Student: The target is an acylphosphatase from an unclassified Bacteriovorax, and the site covers a helix and neighbouring strands. The binder is a nanobody.

Target sequence: MKVSFYVYGRVQAVMFRKTFCYGAIARKLEAGATNDRQNRERVLCSVCGDSDNIQQFLEELQTLDTLNSWGAKVLNIEVLEEFHDLEKHEITTTNVDHKPRTQDIEFFL

Starting nanobody: QVQLQESGGGLVQAGGSLRLSCAASGRTSSILEMGWFRKAPGKEREFVAAIFWRSGRTYYADSVKGRFAFSRDNAKNTVYLQMNSLKPEDTAVYYCVAKELIPGGGGILRAIEYWGQGTQVTVSS

Backbone model:
């Protein structure tokens, strides 16, 4: 199963996309995320995998007080009618580790 | 399809209490969240309260916070809205709403909202 959605909240410039992709990997999901350059309060996301895992992931995204030690937080989501392909995303579960950087960050997702 | 049945509405004096119930039936395994909206005459529908189904986290509109309490019975797919310290401004038709993710065409999950028929709450002074 697959789904695309916007996340709204404190989600740009706080390592959200990397946090999102690591959270997806931990739940056996493929994912991608792309900053909306016209709206700094939202990120375009796509997820593929088992539908029960996707549902749990979407709930966890919205219920954690913070997603990482940099304060990433999702306030709400908007599920889209169309799917945005994983390979077109800026950060994906495939590329999240290709150019790893040493940063002082803790992931909670 | 999900079907929602509200109950527990009625007439109550200001300062009184009512408990609304909403039972979900049909295909309910994909419910993401359930909630309550209300519509008063001459006003737009407004959000009242909701619960995320798996986590049990609740959230409320500012106008009802501290007076209304949302709870659920997972075994019966039923949610309850305990309404205390009722005011005439709470007079409205209250609608139960469920949001679920279901398989659509092409393996794409879709968000679907289901609305109940509504139950009238009238608060007299």
């Amino acid at each position: 199963m697959k789904v695309s959605f916007y996340v709204y909240g404190r989600v740009q410039a706080v390592m959200f996309r990397k946090t999102f992709c690591y959270g997806a990997i931990a739940r056996k999901l493929e994912a991608g995320a792309t900053n909306d350059r016209q709206n700094r309060e939202r990120v375009l996301c796509s997820v593929c995998g088992d539908s029960d895992n996707i549902q749990q992931f979407l709930e966890e995204l919205q219920t954690l007080d913070t997603l990482n030690s940099w304060g990433a937080k999702v306030l709400n989501i908007e599920v889209l009618e169309e799917f945005h392909d994983l390979e077109k995303h800026e950060i994906t579960t495939t590329n999240v580790d290709h150019k790893p950087r040493t940063q002082d960050i803790e992931f909670f997702l | 399809q999900v079907q929602l049945q509200e109950s527990g509405g009625g007439l109550v004096q200001a300062g009184g209490s009512l408990r609304l119930s909403c039972a979900a039936s049909g295909r309910t395994s994909s419910i993401l969240e359930m909630g309550w909206f209300r519509k008063a005459p001459g006003k737009e529908r407004e959000f009242v309260a909701a619960i995320f189904w798996r986590s049990g986290r609740t959230y409320y509109a500012d106008s009802v916070k501290g007076r209304f309490a949302f709870s659920r019975d997972n075994a019966k797919n039923t949610v309850y809205l305990q309404m205390n310290s009722l005011k005439p401004e709470d007079t409205a038709v209250y609608y139960c709403v469920a949001k679920e993710l279901i398989p659509g065409g092409g393996g794409i999950l879709r968000a679907i909202e289901y609305w109940g028929q509504g139950t009238q709450v009238t608060v007299s002074s």

How should I read the results?

Tutor: Every structure and outcome here is computed by a model, and none is measured. Each round changes the incumbent, the best design so far, and is compared with it. Numbering is sequential along each chain, not by an antibody scheme.

Student: What comes of swapping M to I at position 34, a CDR1 residue with no lasting target contact?

Tutor: Predicted binding is improved, and the swap is kept. Isoleucine makes no lasting contact either, so the contacts don't explain the gain.

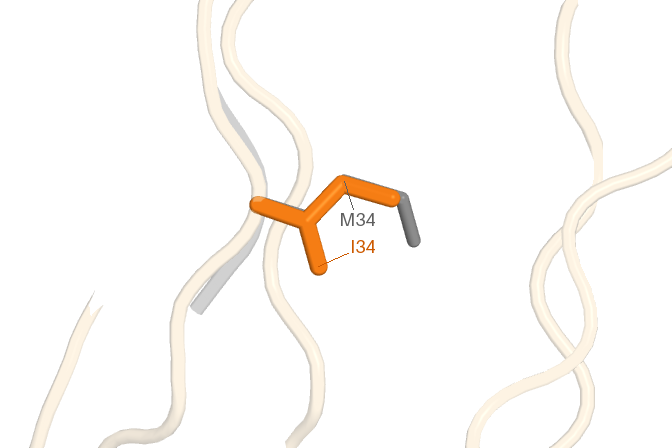
M to I at position 34, with the old side chain gray and the new orange; target residues, blue in close-ups, are too distant to appear. Dashes in these pictures mark polar contacts in a single prediction; some don't hold up in repeat predictions, and the text doesn't count them.

Student: And G to N at position 107, in CDR3? The glycine's backbone hydrogen-bonds to that of target K2.

Tutor: Predicted binding is greatly reduced. Asparagine bonds to the backbone of target V79 instead, which suggests that pairing with K2 depends on glycine's small size or flexibility.

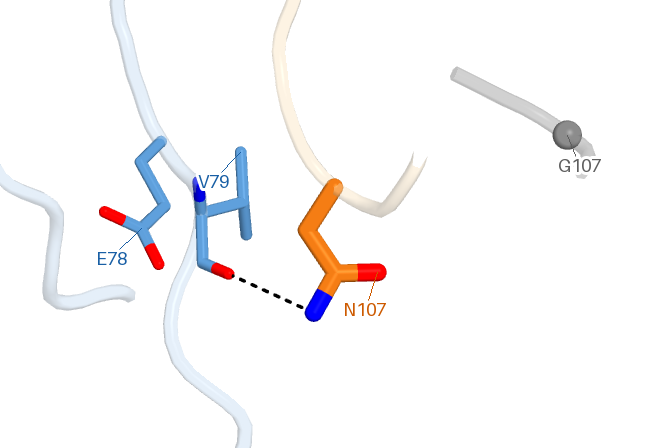
G to N at position 107 near target E78 and V79, with the old binder laid onto the new pose.

Student: In CDR1, L32 rests against target Q55. What about L to W at position 32?

Tutor: This improves predicted binding and becomes the incumbent. Tryptophan lies against target Q55, L58 and E59 and hydrogen-bonds to E59, while binder R57 gains salt bridges to target E59 and E60. The broad ring probably suits the helix by covering nonpolar surface while offering an NH to the acid.

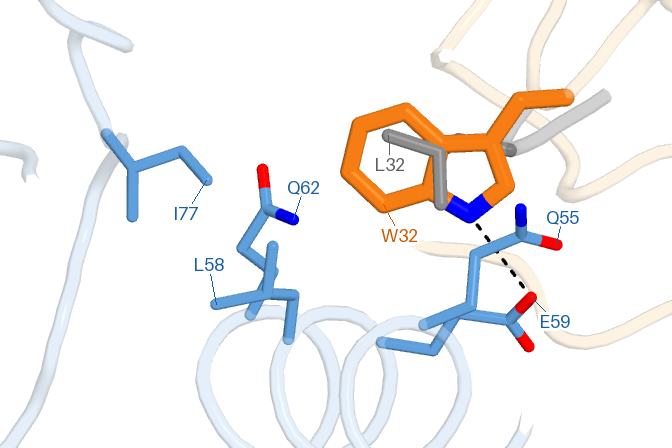
L to W at position 32, with target Q55, L58, E59, Q62 and I77.

Student: Binder L101 now touches target Q55. How does L to Y at position 101 fare?

Tutor: There is a large reduction in predicted binding. Tyrosine meets target V79 instead, binder W32 loses target E59, and binder L109 loses target I54. The bigger ring may push these neighbours out of place.

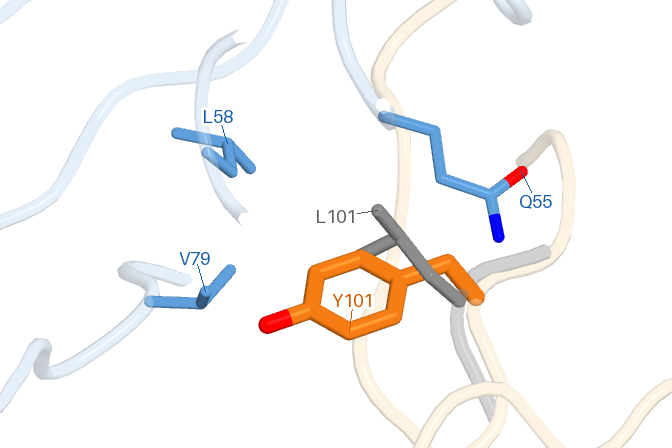
L to Y at position 101, with target Q55, L58 and V79.

Student: What about I to V at position 112, where the binder has no persistent target contact?

Tutor: Predicted binding is essentially unchanged, so the incumbent stays. Valine also forms no persistent contact, so the missing carbon probably matters little.

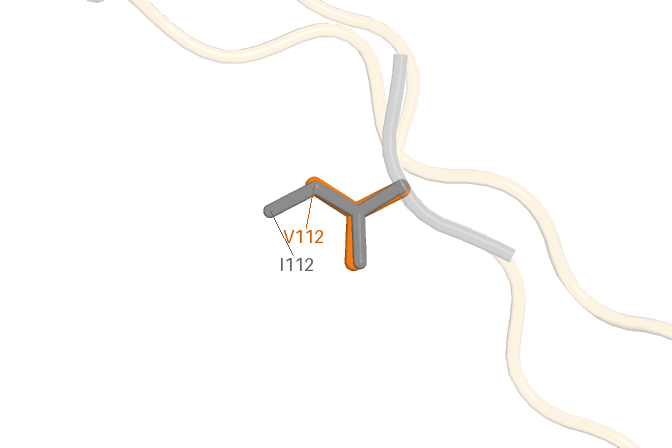
I to V at position 112, with no target residue near enough to draw.

Student: In CDR2, F52 lies against target E59, Q62 and T63. What does F to W at position 52 do?

Tutor: It sharply reduces predicted binding. Tryptophan keeps target E59 and Q62 but loses T63, and the binder's W32 hydrogen bond and R57 salt bridges disappear. Extra bulk seems to disturb the arrangement around target E59.

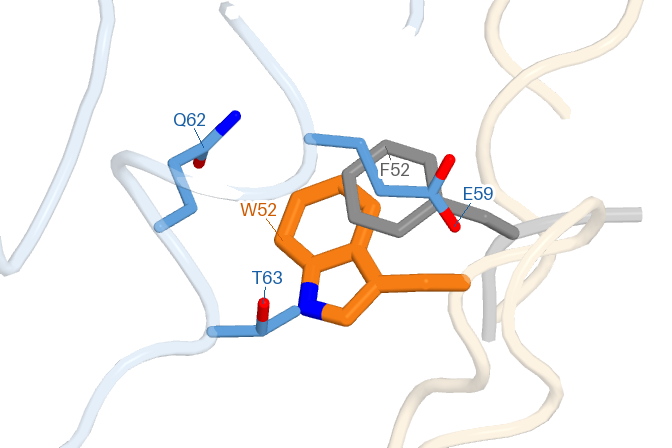
F to W at position 52, with target E59, Q62 and T63.

Student: Binder A111 touches target V79. What follows from A to F at position 111?

Tutor: Predicted binding is reduced, although the ring reaches target I77 as well as V79. The contacts don't account for this loss.

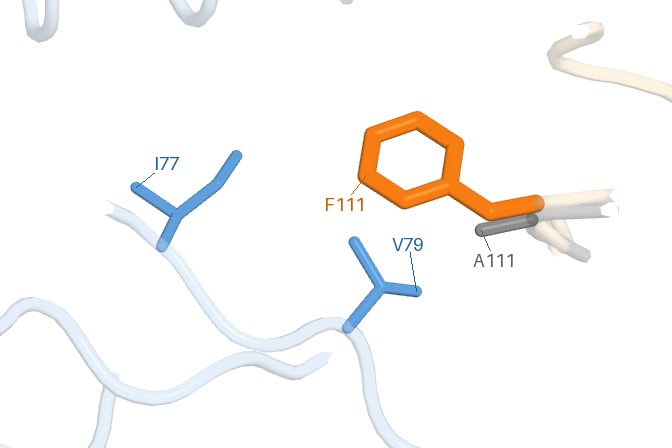
A to F at position 111, with target I77 and V79.

Student: And I to G at position 108? The isoleucine sits against target K2 and F83.

Tutor: That round leaves predicted binding much reduced. Glycine only grazes target M1 and K2, while binder P103 loses target M1 and binder L109 loses target I54. Removing the side chain probably loosens this stretch of CDR3.

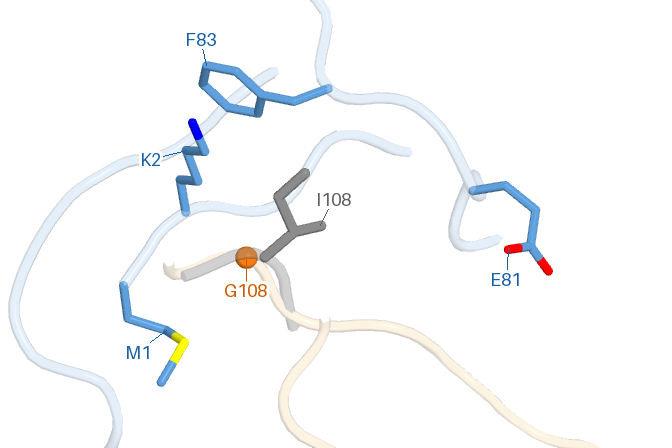
I to G at position 108, with target M1, K2, E81 and F83.

Student: Back at the ring against target E59, Q62 and T63, what about F to S at position 52?

Tutor: Predicted binding is strongly reduced. Serine retains only target E59, and again the binder's W32 hydrogen bond and R57 salt bridges go. With both larger and smaller residues losing, phenylalanine appears to fit this spot closely.

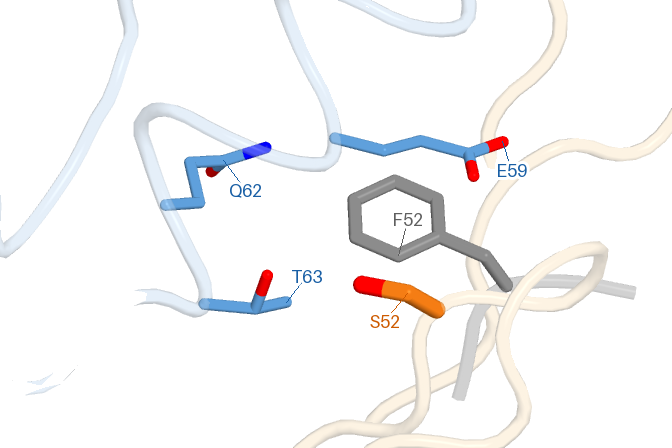
F to S at position 52, with target E59, Q62 and T63.

Student: Binder Y59, in CDR2, touches target Q62 and T63 and hydrogen-bonds to Q62. What happens with Y to N at position 59?

Tutor: Predicted binding hardly moves, and tyrosine stays. Asparagine hydrogen-bonds to target K73 and the backbone of target Q62, V74 and L75, while binder P103 loses target M1. New hydrogen bonds may bring little because polar groups must give up water to form them.

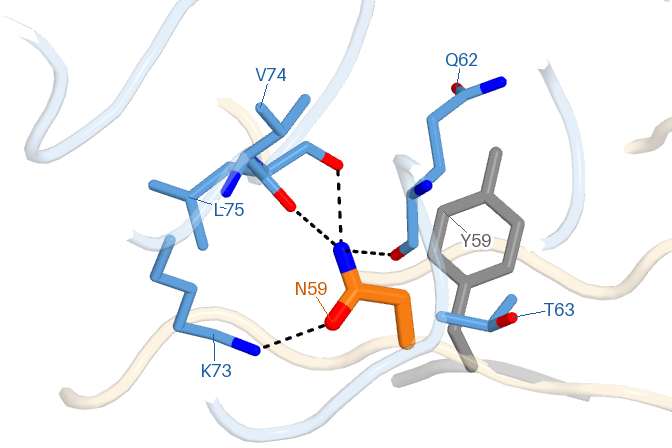
Y to N at position 59, with target Q62, T63, K73, V74 and L75.

Student: How about I to L at position 108, the residue against target K2 and F83?

Tutor: The incumbent remains, with predicted binding about unchanged. Leucine touches the same residues, suggesting that a similar hydrophobic side chain serves equally well.

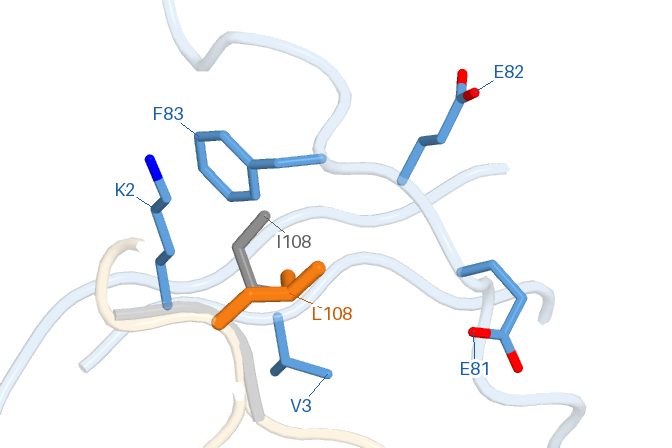
I to L at position 108, with target K2, V3, E81, E82 and F83.

Student: Binder L109 nestles among target M1, V3 and I54 and pairs its backbone with target K2. What of L to Q at position 109?

Tutor: The swap greatly reduces predicted binding. Glutamine keeps the backbone bond and target M1 and V3 but loses I54, and binder P103 leaves target M1. A polar amide likely suits this hydrophobic patch poorly.

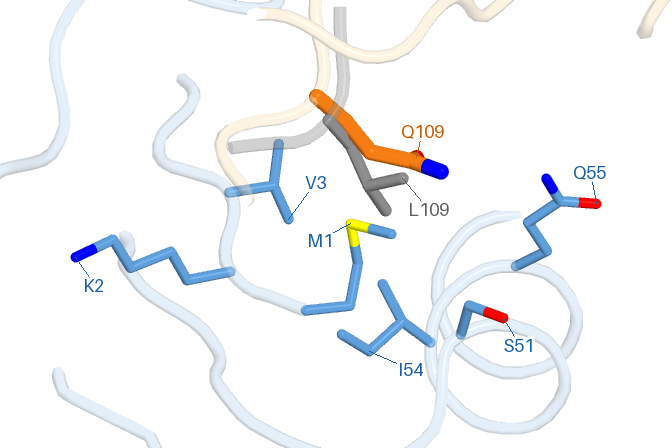
L to Q at position 109, with target M1, K2, V3, S51, I54 and Q55.

Student: And P to S at position 103, where proline leans on target M1?

Tutor: Predicted binding is much the same, so proline stays. Serine just brushes target M1, and binder R110 gains a salt bridge to target E81. The proline contact may be minor, or the bridge may compensate.

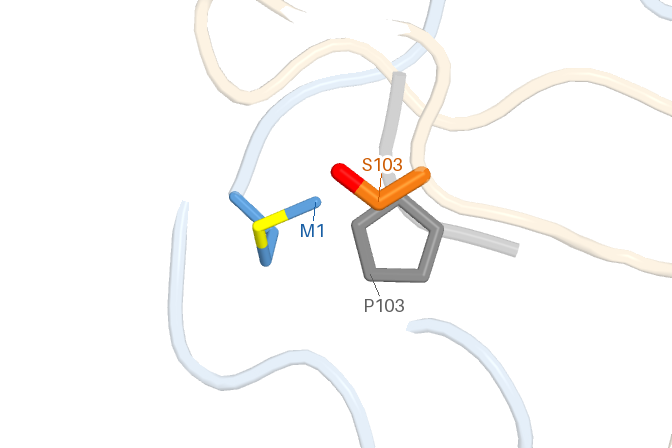
P to S at position 103, with target M1.

Student: Binder W32 covers target Q55, L58 and E59 and hydrogen-bonds to E59. What does W to K at position 32 give?

Tutor: A steep reduction in predicted binding. The model cannot place this binder reliably, so no contacts can be read. A positive charge apparently cannot replace the ring, even with an acid nearby.

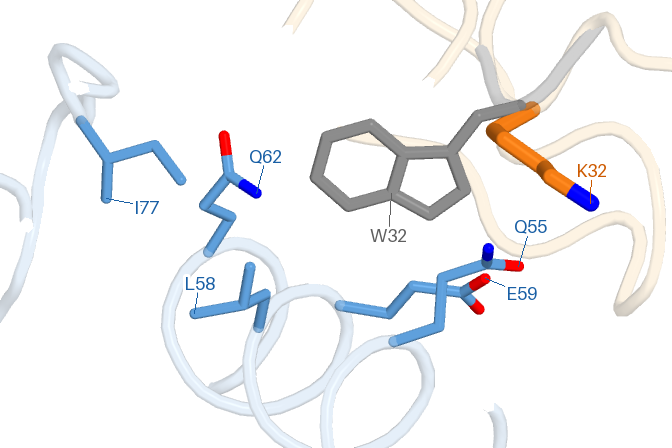
W to K at position 32, laid onto the earlier design's pose, with target Q55, L58 and E59.

Student: What about I to A at position 108, replacing the isoleucine that touches target K2 and F83?

Tutor: Here predicted binding is reduced. Alanine keeps target K2 but misses F83; binder L109 also loses target I54, and binder R57 its bridge to target E59. Alanine falls between leucine and glycine, so hydrophobic bulk probably matters.

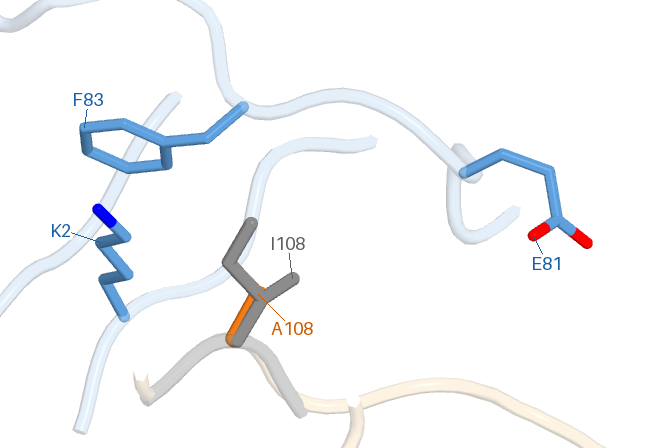
I to A at position 108, with target K2, E81 and F83.

Student: And W to T at position 32, replacing the ring on target Q55, L58 and E59?

Tutor: Predicted binding is heavily reduced, again with no trustworthy placement. Given leucine and lysine too, the likely need is a broad aromatic surface.

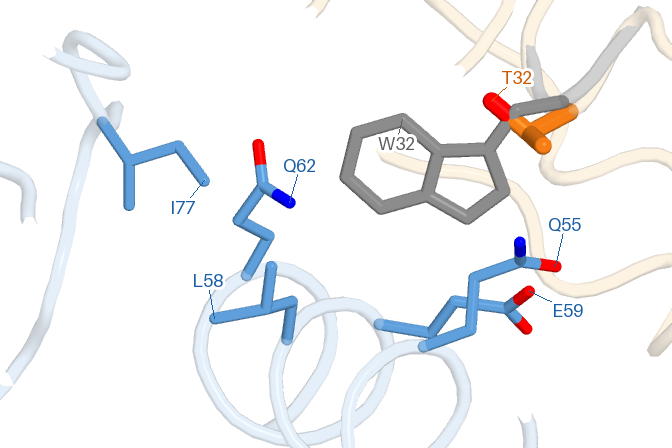
W to T at position 32, laid onto the earlier design's pose, with target Q55, L58 and E59.

Student: Which design comes out best?

Tutor: The one carrying M to I at position 34 and L to W at position 32. Its predicted binding is greatly improved over the start, though the modelled interface is only moderately confident.

Final nanobody: QVQLQESGGGLVQAGGSLRLSCAASGRTSSIWEIGWFRKAPGKEREFVAAIFWRSGRTYYADSVKGRFAFSRDNAKNTVYLQMNSLKPEDTAVYYCVAKELIPGGGGILRAIEYWGQGTQVTVSS

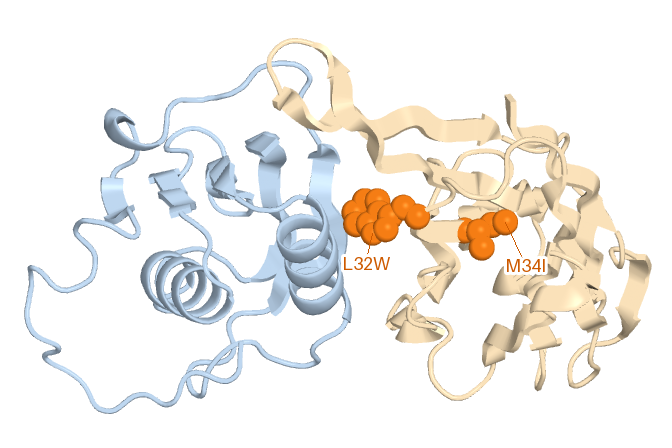
The final complex, with the target pale blue, the binder pale orange and the changed side chains, I34 and W32, as orange spheres.

Student: So what does this target want from a binder?

Tutor: On the helix, the predictions favor tryptophan at binder position 32 and phenylalanine at 52, with binder R57 bridging target E59 and E60. Along the target's first strand, they favor backbone pairing through binder G107 and L109, with that leucine reaching target I54, and isoleucine or leucine at 108 against target F83. Isoleucine is also preferred at binder position 34, for reasons the contacts leave open.

Binder positions 59, 103 and 112 tolerate the swaps tried. The predictions argue against replacing the rings at 32 and 52, shrinking 108, putting amide side chains at 107 or 109, and adding aromatic bulk at 101 or 111.